# An antibody Fv against a Chitinophagaceae acylphosphatase

Target, acylphosphatase from Chitinophagaceae (residues unprefixed): MQKTVAITVRGKVQGVWFRRYTLEKAQQLLLTGTVRNTPDGDVAVVATGTEDQLADFIEWCWMGSPKSKVTSVTVEDKELQKFEGFEVVR

Starting Fv (heavy chain H:, light chain L:, each numbered sequentially): VH: EVQLVESGPSLVKPSQTLSLTCSVTGDSITSGFWNWIRKFPGNKLEFMGYIYYFGNTNYKPSLKSRISITRDTSKNQYFLQLNSVTAEDTATYYCARLKLSGLGGPSGKDYWGQGTSVTVSS VL: DIQMTQTTSSLSASLGDGITISCRASQDIGKSLNWYQQKPDGTVKLLIYYASLLYSGVPSRFSGSGSGTDYSLTISNLEQEDIATYFCQQLKSLPWTFGGGTKLEIK

Structure prediction before any mutation:
Amino acid sequence: MQKTVAITVRGKVQGVWFRRYTLEKAQQLLLTGTVRNTPDGDVAVVATGTEDQLADFIEWCWMGSPKSKVTSVTVEDKELQKFEGFEVVR
Amino acid sequence: EVQLVESGPSLVKPSQTLSLTCSVTGDSITSGFWNWIRKFPGNKLEFMGYIYYFGNTNYKPSLKSRISITRDTSKNQYFLQLNSVTAEDTATYYCARLKLSGLGGPSGKDYWGQGTSVTVSS
Amino acid sequence: DIQMTQTTSSLSASLGDGITISCRASQDIGKSLNWYQQKPDGTVKLLIYYASLLYSGVPSRFSGSGSGTDYSLTISNLEQEDIATYFCQQLKSLPWTFGGGTKLEIK
Repeated sequence: MQKTVAITVRGKVQGVWFRRYTLEKAQQLLLTGTVRNTPDGDVAVVATGTEDQLADFIEWCWMGSPKSKVTSVTVEDKELQKFEGFEVVR
Repeated sequence: EVQLVESGPSLVKPSQTLSLTCSVTGDSITSGFWNWIRKFPGNKLEFMGYIYYFGNTNYKPSLKSRISITRDTSKNQYFLQLNSVTAEDTATYYCARLKLSGLGGPSGKDYWGQGTSVTVSS
Repeated sequence: DIQMTQTTSSLSASLGDGITISCRASQDIGKSLNWYQQKPDGTVKLLIYYASLLYSGVPSRFSGSGSGTDYSLTISNLEQEDIATYFCQQLKSLPWTFGGGTKLEIK
């Protein structure tokens, strides 16, 4: 059963290849959706997958990329949204 | 079954370093987030920090100058060092893994040790 | 840091009663909140995660609710084994923080 969540990752998360590592992890977990940097210095993810896939992904978000320092991960349920794949946007 | 067991001295003198060990069985500390949390007299709980993937750490900022969390993956143990202790560091110390999200179902990923009482006194 | 406040530090109730324990956050924590039980012997167990989800092995007489800044733990049909101190914890942002605890005693 698939669901969609919006995830906001805060900390030292821009300029550290975070979005590139997010793309790789999402593809490994068979997630679809998007990842982007926000003007406020955060990383925003919209991801669709099963509950187990999303749980593994949220745990990964707390780890982040090798040079990142994650201090906050928040998750918001969204209406189911389908994507063709996972992509880095804007 | 995952078990966490704290060990170390129950009495430490002021200005010394408090050193504690968390021994973990039933799960590998090479993945996940492994915490130190303490409870003061009067029941106040304080997150101190954690160690996670590749030995990276995050510490509560107010402790950052005195705390070190390390691990020995071959023994499946992780450690707390707290330098320059005072009586205000008297507490019960817990090692723990915490449930970090509402996803992934209602079991696993939350484990606490029994706690070890440490008194800082001359 | 996000402060977590449990205004009631102790409660006394009878077997079979229901009680509600409140927890307030200093800012919106988006339901990133756990409830723990600490028994008198010091053992700590997770009861409720993500504000309202029951952890495995926890009796259904425990429930949680709330959103934004205001959260509650409800225990119905109190039993002797429920003598404990109950803590909330936010997990939105580091450092993670706990409420001051609410000690439950059975009259």

All structures and effects on binding here are computed predictions, not measurements.

## The helix bearing Trp62 and Met63

The first mutant is H:Y52A, in CDR-H2, where H:Tyr52 packs against Met63. Judged against the starting design, it is predicted to improve binding. Alanine still reaches Met63, while H:Tyr50 gains a hydrogen bond to the Trp62 backbone and H:Phe54 settles against Tyr21 and Met63. Removing the ring probably lets the loop sit closer. This becomes the working design.

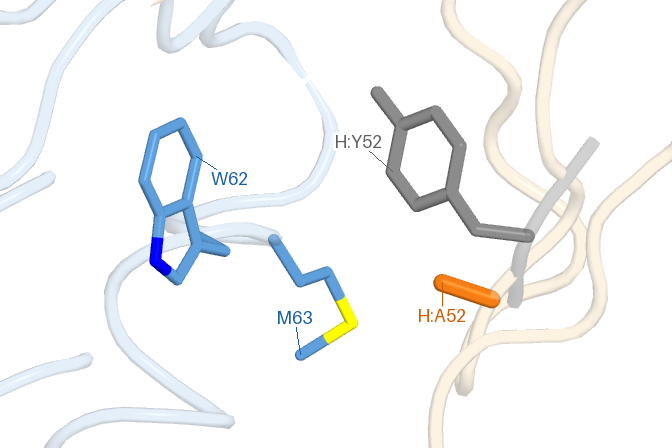
H:Y52A beside Trp62 and Met63, with the old side chain gray, the new one orange and target residues blue. Only one of the repeated predictions is pictured each time, with dashes for its possible hydrogen bonds; the discussion ignores those that don't recur across predictions.

H:S101K replaces a CDR-H3 serine that grazes Ala55 and Ile58. The binder bearing it is predicted to underperform the working design by a wide margin. Lysine adds no real contact, and three others disappear: H:Tyr50 with Trp62, H:Leu103 with Ala55, and the H:Lys109 salt bridge to Asp56. A long, charged side chain seems to fit poorly beside this nonpolar patch.

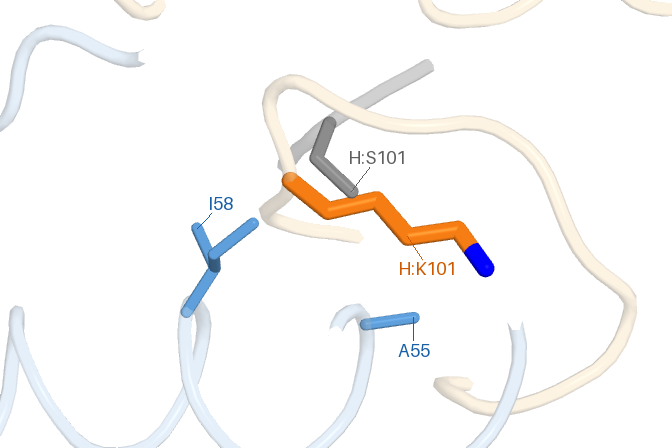
H:S101K near Ala55 and Ile58.

H:R97H + H:L100Q changes an arginine salt-bridged to Glu59 and a leucine resting on Trp62. The variant shows much poorer predicted binding. Glutamine keeps the Trp62 contact, but histidine hardly reaches Glu59, and H:Lys109 loses its bridges to Asp56 and Glu59. Lost charge pairing is a likely cause, though a polar amide against the tryptophan may also cost something.

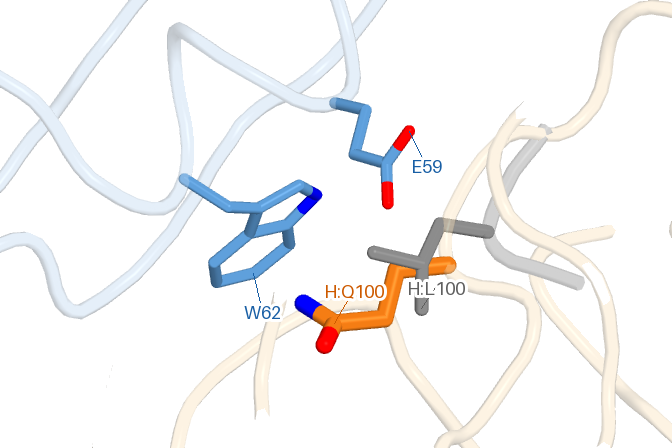
H:L100Q with Glu59 and Trp62.

In H:Y53E + H:L100V, the outgoing tyrosine hydrogen-bonds to Glu59 and lies against Trp60 and Met63, and the leucine again rests on Trp62. Relative to the working design, the pair confers improved predicted binding. H:Glu53 keeps only Met63, whereas H:Val100 touches both Glu59 and Trp62. H:Asn56 gains a hydrogen bond to the Met63 backbone and contact with Pro66. The shorter valine may let the helix nestle closer, although this mutant cannot apportion credit. Both substitutions enter the working design.

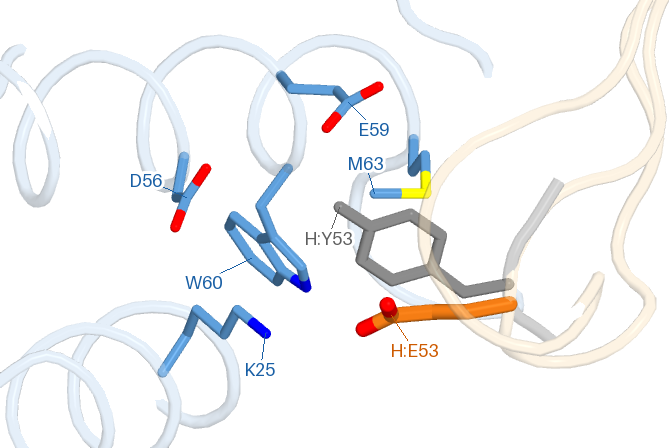
H:Y53E among Lys25, Asp56, Glu59, Trp60 and Met63.

## The heavy-chain loops and CDR-L3

H:S101V + L:L91R alters two residues with only glancing contacts, the serine at Ala55 and Ile58 and the CDR-L3 leucine at Trp62. This binder is predicted to fall far short of the working design. Neither newcomer engages the target appreciably, and packing is lost at Met63, Pro66 and Ala55. Added bulk at either position, or the new charge near Trp62, may displace the loops.

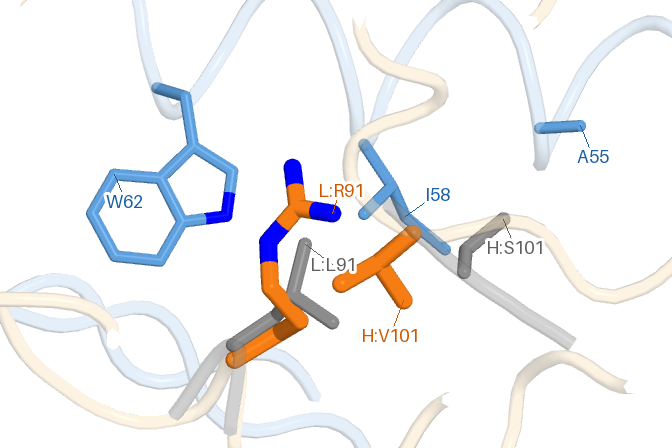
H:S101V + L:L91R with Ala55, Ile58 and Trp62.

H:G32Y + H:E53Y replaces a CDR-H1 glycine that skims Glu59 and Met63, and the glutamate lying on Met63. The variant shows essentially unchanged predicted binding. Each tyrosine reproduces its predecessor's contacts, and the H:Gly105 backbone gains a hydrogen bond to Asp52. The rings apparently find little more to bury, so neither is kept.

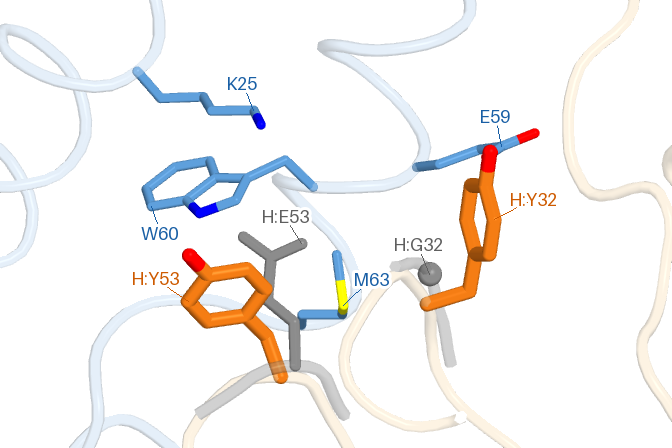
H:G32Y + H:E53Y near Lys25, Glu59, Trp60 and Met63.

H:E53Y alone then replaces that same Met63-contacting glutamate. Compared with the working design, it confers no real change in predicted binding. The tyrosine only brushes Met63. Since the two residues are about equivalent here, the earlier gain from H:Y53E + H:L100V probably owes more to the valine. Glutamate stays.

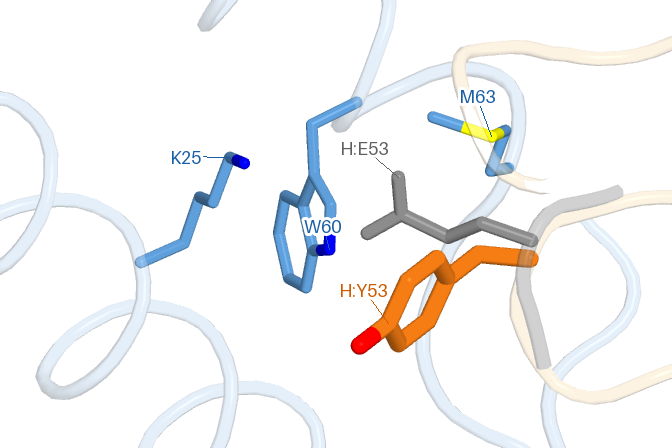
H:E53Y with Lys25, Trp60 and Met63.

H:G104Y + L:L94A changes a glycine at the fringe of Glu51, Asp52 and Ala55, and a leucine that packs against Trp62 and Thr71 and shares a backbone hydrogen bond with Thr71. The resulting binder is predicted to underperform the working design severely. H:Tyr104 spreads over Lys3, Val5, Glu51, Ala55 and Ile58 and hydrogen-bonds to Asp77. L:Ala94 holds Thr71 but lets go of Trp62. The new contacts may fail to repay that loss, or the loop may need glycine's flexibility.

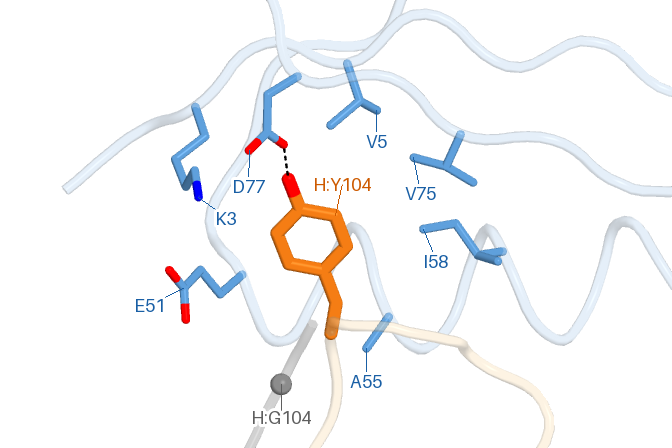
H:G104Y among Lys3, Val5, Glu51, Ala55, Ile58 and Asp77.

H:F54H + L:S93Q exchanges a phenylalanine set against Tyr21 and Pro66, and a serine in faint contact with Trp62, Thr71 and Ser72. The variant shows about the same modelled binding and is set aside. Histidine keeps Pro66 but not Tyr21, and glutamine stays as peripheral as serine. The Tyr21 contact appears dispensable.

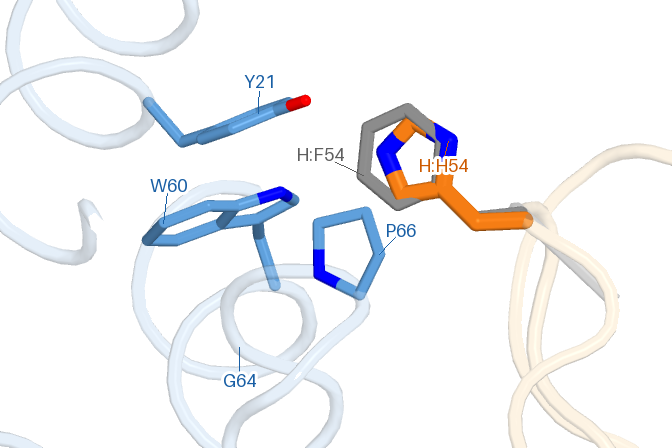
H:F54H with Tyr21, Trp60, Gly64 and Pro66.

## CDR-H3 and CDR-H1 along the helix

H:L103V shortens a leucine that covers Glu51, Leu54, Ala55 and Ile58. Against the working design, it confers no appreciable change in predicted binding. Valine covers the same four residues. H:Pro106 and H:Ser107 pick up Asp52, while H:Asn56 loses Pro66. Either aliphatic side chain seems adequate, and leucine is retained.

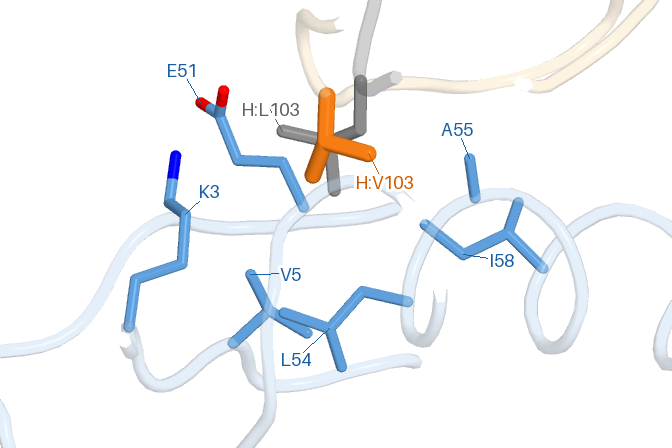
H:L103V among Lys3, Val5, Glu51, Leu54, Ala55 and Ile58.

H:F33I removes a CDR-H1 ring that sits on Glu59, Trp62 and Met63. The binder carrying it is predicted to perform like the working design, which stays as it is. Isoleucine meets all three residues, suggesting that nonpolar contact matters more here than aromaticity.

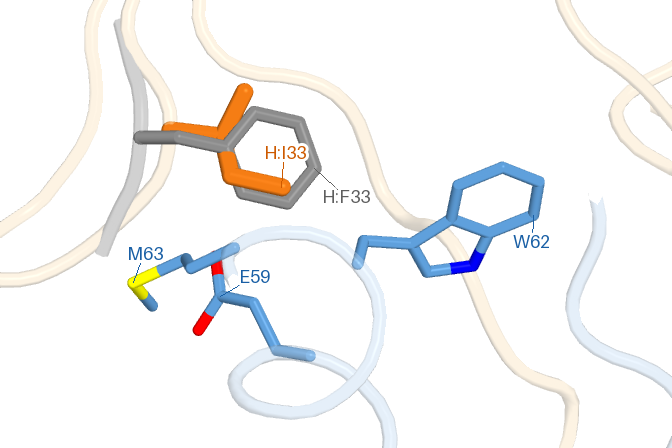
H:F33I against Glu59, Trp62 and Met63.

H:F33Y adds a hydroxyl to that same ring on Glu59, Trp62 and Met63. The variant shows far poorer predicted binding. Tyrosine touches the same residues, so the contacts do not explain the drop. The hydroxyl may be crowded or buried without a partner.

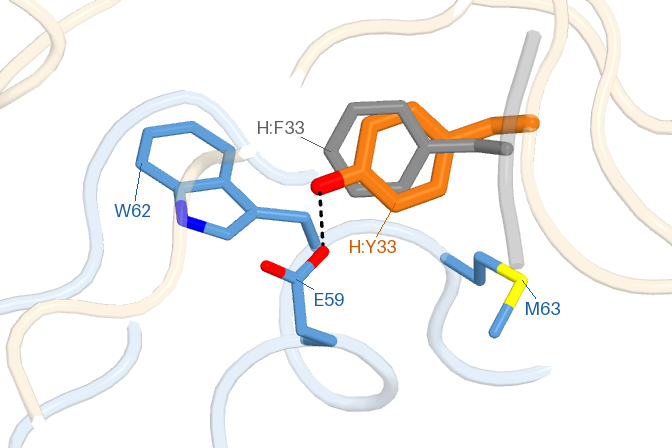
H:F33Y against Glu59, Trp62 and Met63.

H:S101I + L:L91V revisits the serine bordering Ala55 and Ile58 and the leucine bordering Trp62. Judged against the working design, the pair is expected to diminish binding. Isoleucine does pack against Ala55 and Ile58, but H:Val100 loses Glu59, and L:Val91 remains marginal. Every larger residue tried at H:101 accompanies a predicted loss, which suggests limited room, although only lysine is tested alone.

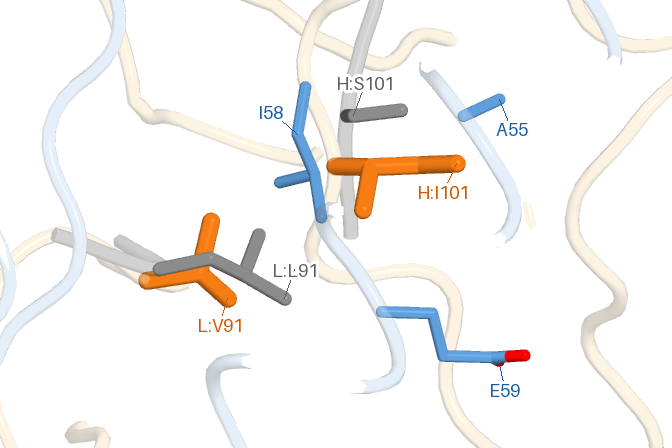
H:S101I + L:L91V with Ala55, Ile58 and Glu59.

## CDR-H2 and the surrounding loops

H:F54I replaces the phenylalanine that touches Tyr21 and Pro66. This binder is predicted to match the working design and is not adopted. Like histidine, isoleucine keeps only Pro66, so modest packing on the proline appears sufficient.

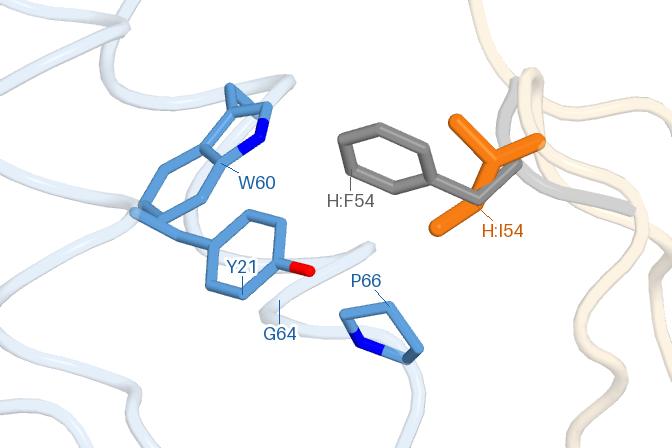
H:F54I with Tyr21, Trp60, Gly64 and Pro66.

H:E53D + H:L103I makes conservative changes to the glutamate on Met63 and the leucine on Glu51, Leu54, Ala55 and Ile58. The variant shows poorer predicted binding. Aspartate keeps Met63, isoleucine trades Glu51 for Lys3, and H:Asn56 slips off Pro66. That last loss also occurs with H:L103V at no evident cost, so the contacts offer no clear cause.

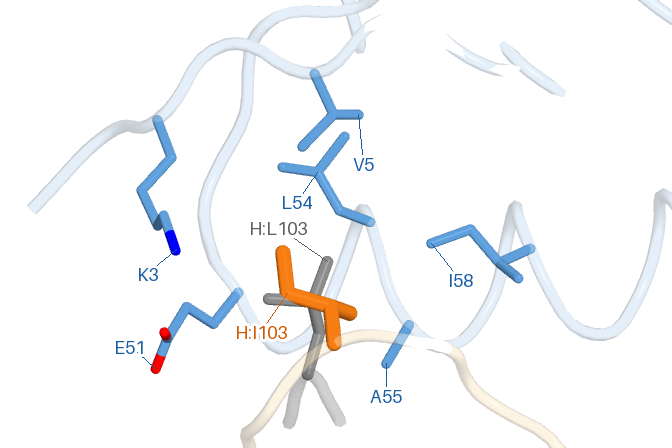
H:L103I among Lys3, Val5, Glu51, Leu54, Ala55 and Ile58.

H:A52N + H:V100L enlarges the alanine on Met63 and the valine on Glu59 and Trp62. Relative to the working design, it confers greatly diminished predicted binding. Both residues keep their partners, and the leucine backbone adds a hydrogen bond to Glu59. However, H:Tyr50 loses its bond to the Trp62 backbone, H:Phe33 leaves Glu59, and other CDR-H2 contacts rearrange. This fits the earlier indications that both positions suit compact side chains.

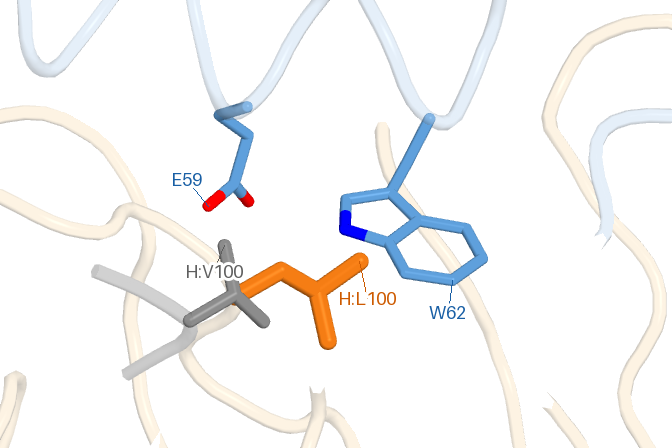
H:V100L with Glu59 and Trp62.

H:E53R + L:S93F reverses the charge of the residue on Met63 and replaces the serine skirting Trp62, Thr71 and Ser72. The binder bearing both is predicted to underperform the working design. Arginine scarcely meets Met63, while phenylalanine packs against Ser72. Tyrosine at H:53 also loosens the Met63 contact without penalty, so the positive charge or the bulky ring at L:93 is a likelier cause.

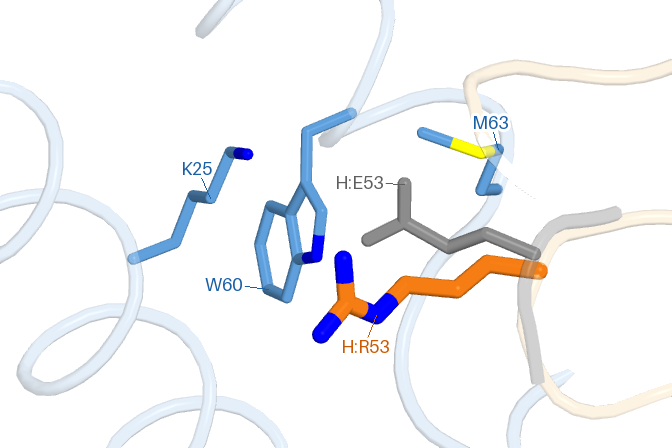
H:E53R near Lys25, Trp60 and Met63.

H:F33P + L:S93I changes the phenylalanine on Glu59, Trp62 and Met63, along with the same outlying serine. The variant shows better predicted binding. Proline retains Glu59 and Met63 but gives up Trp62, and isoleucine only grazes Thr71 and Ser72. The backbones of H:Gly104 and H:Gly105 gain hydrogen bonds to Glu51 and Asp52. A compact, rigid proline may help the neighbouring CDR-H3 settle, but neither substitution is tested alone. Both are carried forward.

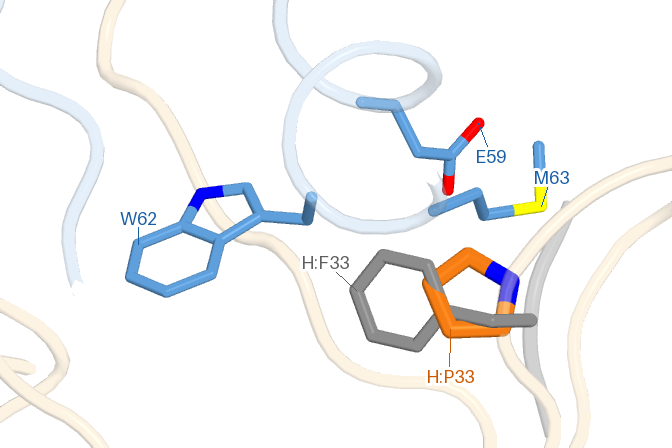
H:F33P against Glu59, Trp62 and Met63.

## The whole interface

The best design carries H:F33P + H:Y52A + H:Y53E + H:L100V + L:S93I. It has a confidently modelled interface and is predicted to bind far better than the starting Fv.

Final sequence: VH: EVQLVESGPSLVKPSQTLSLTCSVTGDSITSGPWNWIRKFPGNKLEFMGYIAEFGNTNYKPSLKSRISITRDTSKNQYFLQLNSVTAEDTATYYCARLKVSGLGGPSGKDYWGQGTSVTVSS VL: DIQMTQTTSSLSASLGDGITISCRASQDIGKSLNWYQQKPDGTVKLLIYYASLLYSGVPSRFSGSGSGTDYSLTISNLEQEDIATYFCQQLKILPWTFGGGTKLEIK

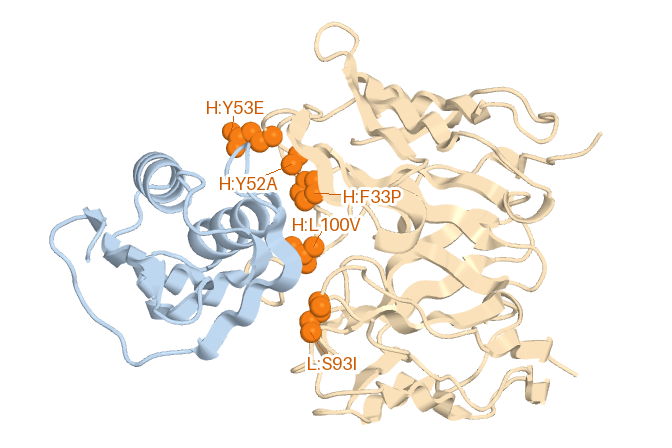
The final complex, with the target pale blue, the binder pale orange and side chains that differ from the start as orange spheres.

The predictions favor a binder that sits close against the helix from Glu51 to Met63. Around Glu59, Trp62 and Met63, they favor compact nonpolar residues: H:Ala52, H:Val100 and, in combination with L:Ile93, H:Pro33. L:Leu94 and L:Trp96 add hydrophobic cover for Trp62. The Ala55 and Ile58 patch suits leucine or valine at H:103, with a small serine at H:101.

The polar contacts worth preserving in these models are the salt bridges from H:Arg97 to Glu59 and from H:Lys109 to Asp56 and Glu59. Hydrogen bonds also run from H:Tyr50, H:Asn56 and H:Asn58 to the target backbone, from the backbones of H:Gly104 and H:Gly105 to Glu51 and Asp52, and from the CDR-L3 backbone to Thr71 and Ser72. There is more latitude at H:53, which accepts glutamate or tyrosine, and at H:54, which accepts several residues that reach Pro66.

The predictions argue most directly against tyrosine at H:33 or H:52 and lysine at H:101. Paired mutants also caution against other enlargements at H:52, H:100, H:101 or H:104, and against giving up H:Arg97 or L:Leu94. On this surface, close fit appears to count for more than extra contacts from larger side chains.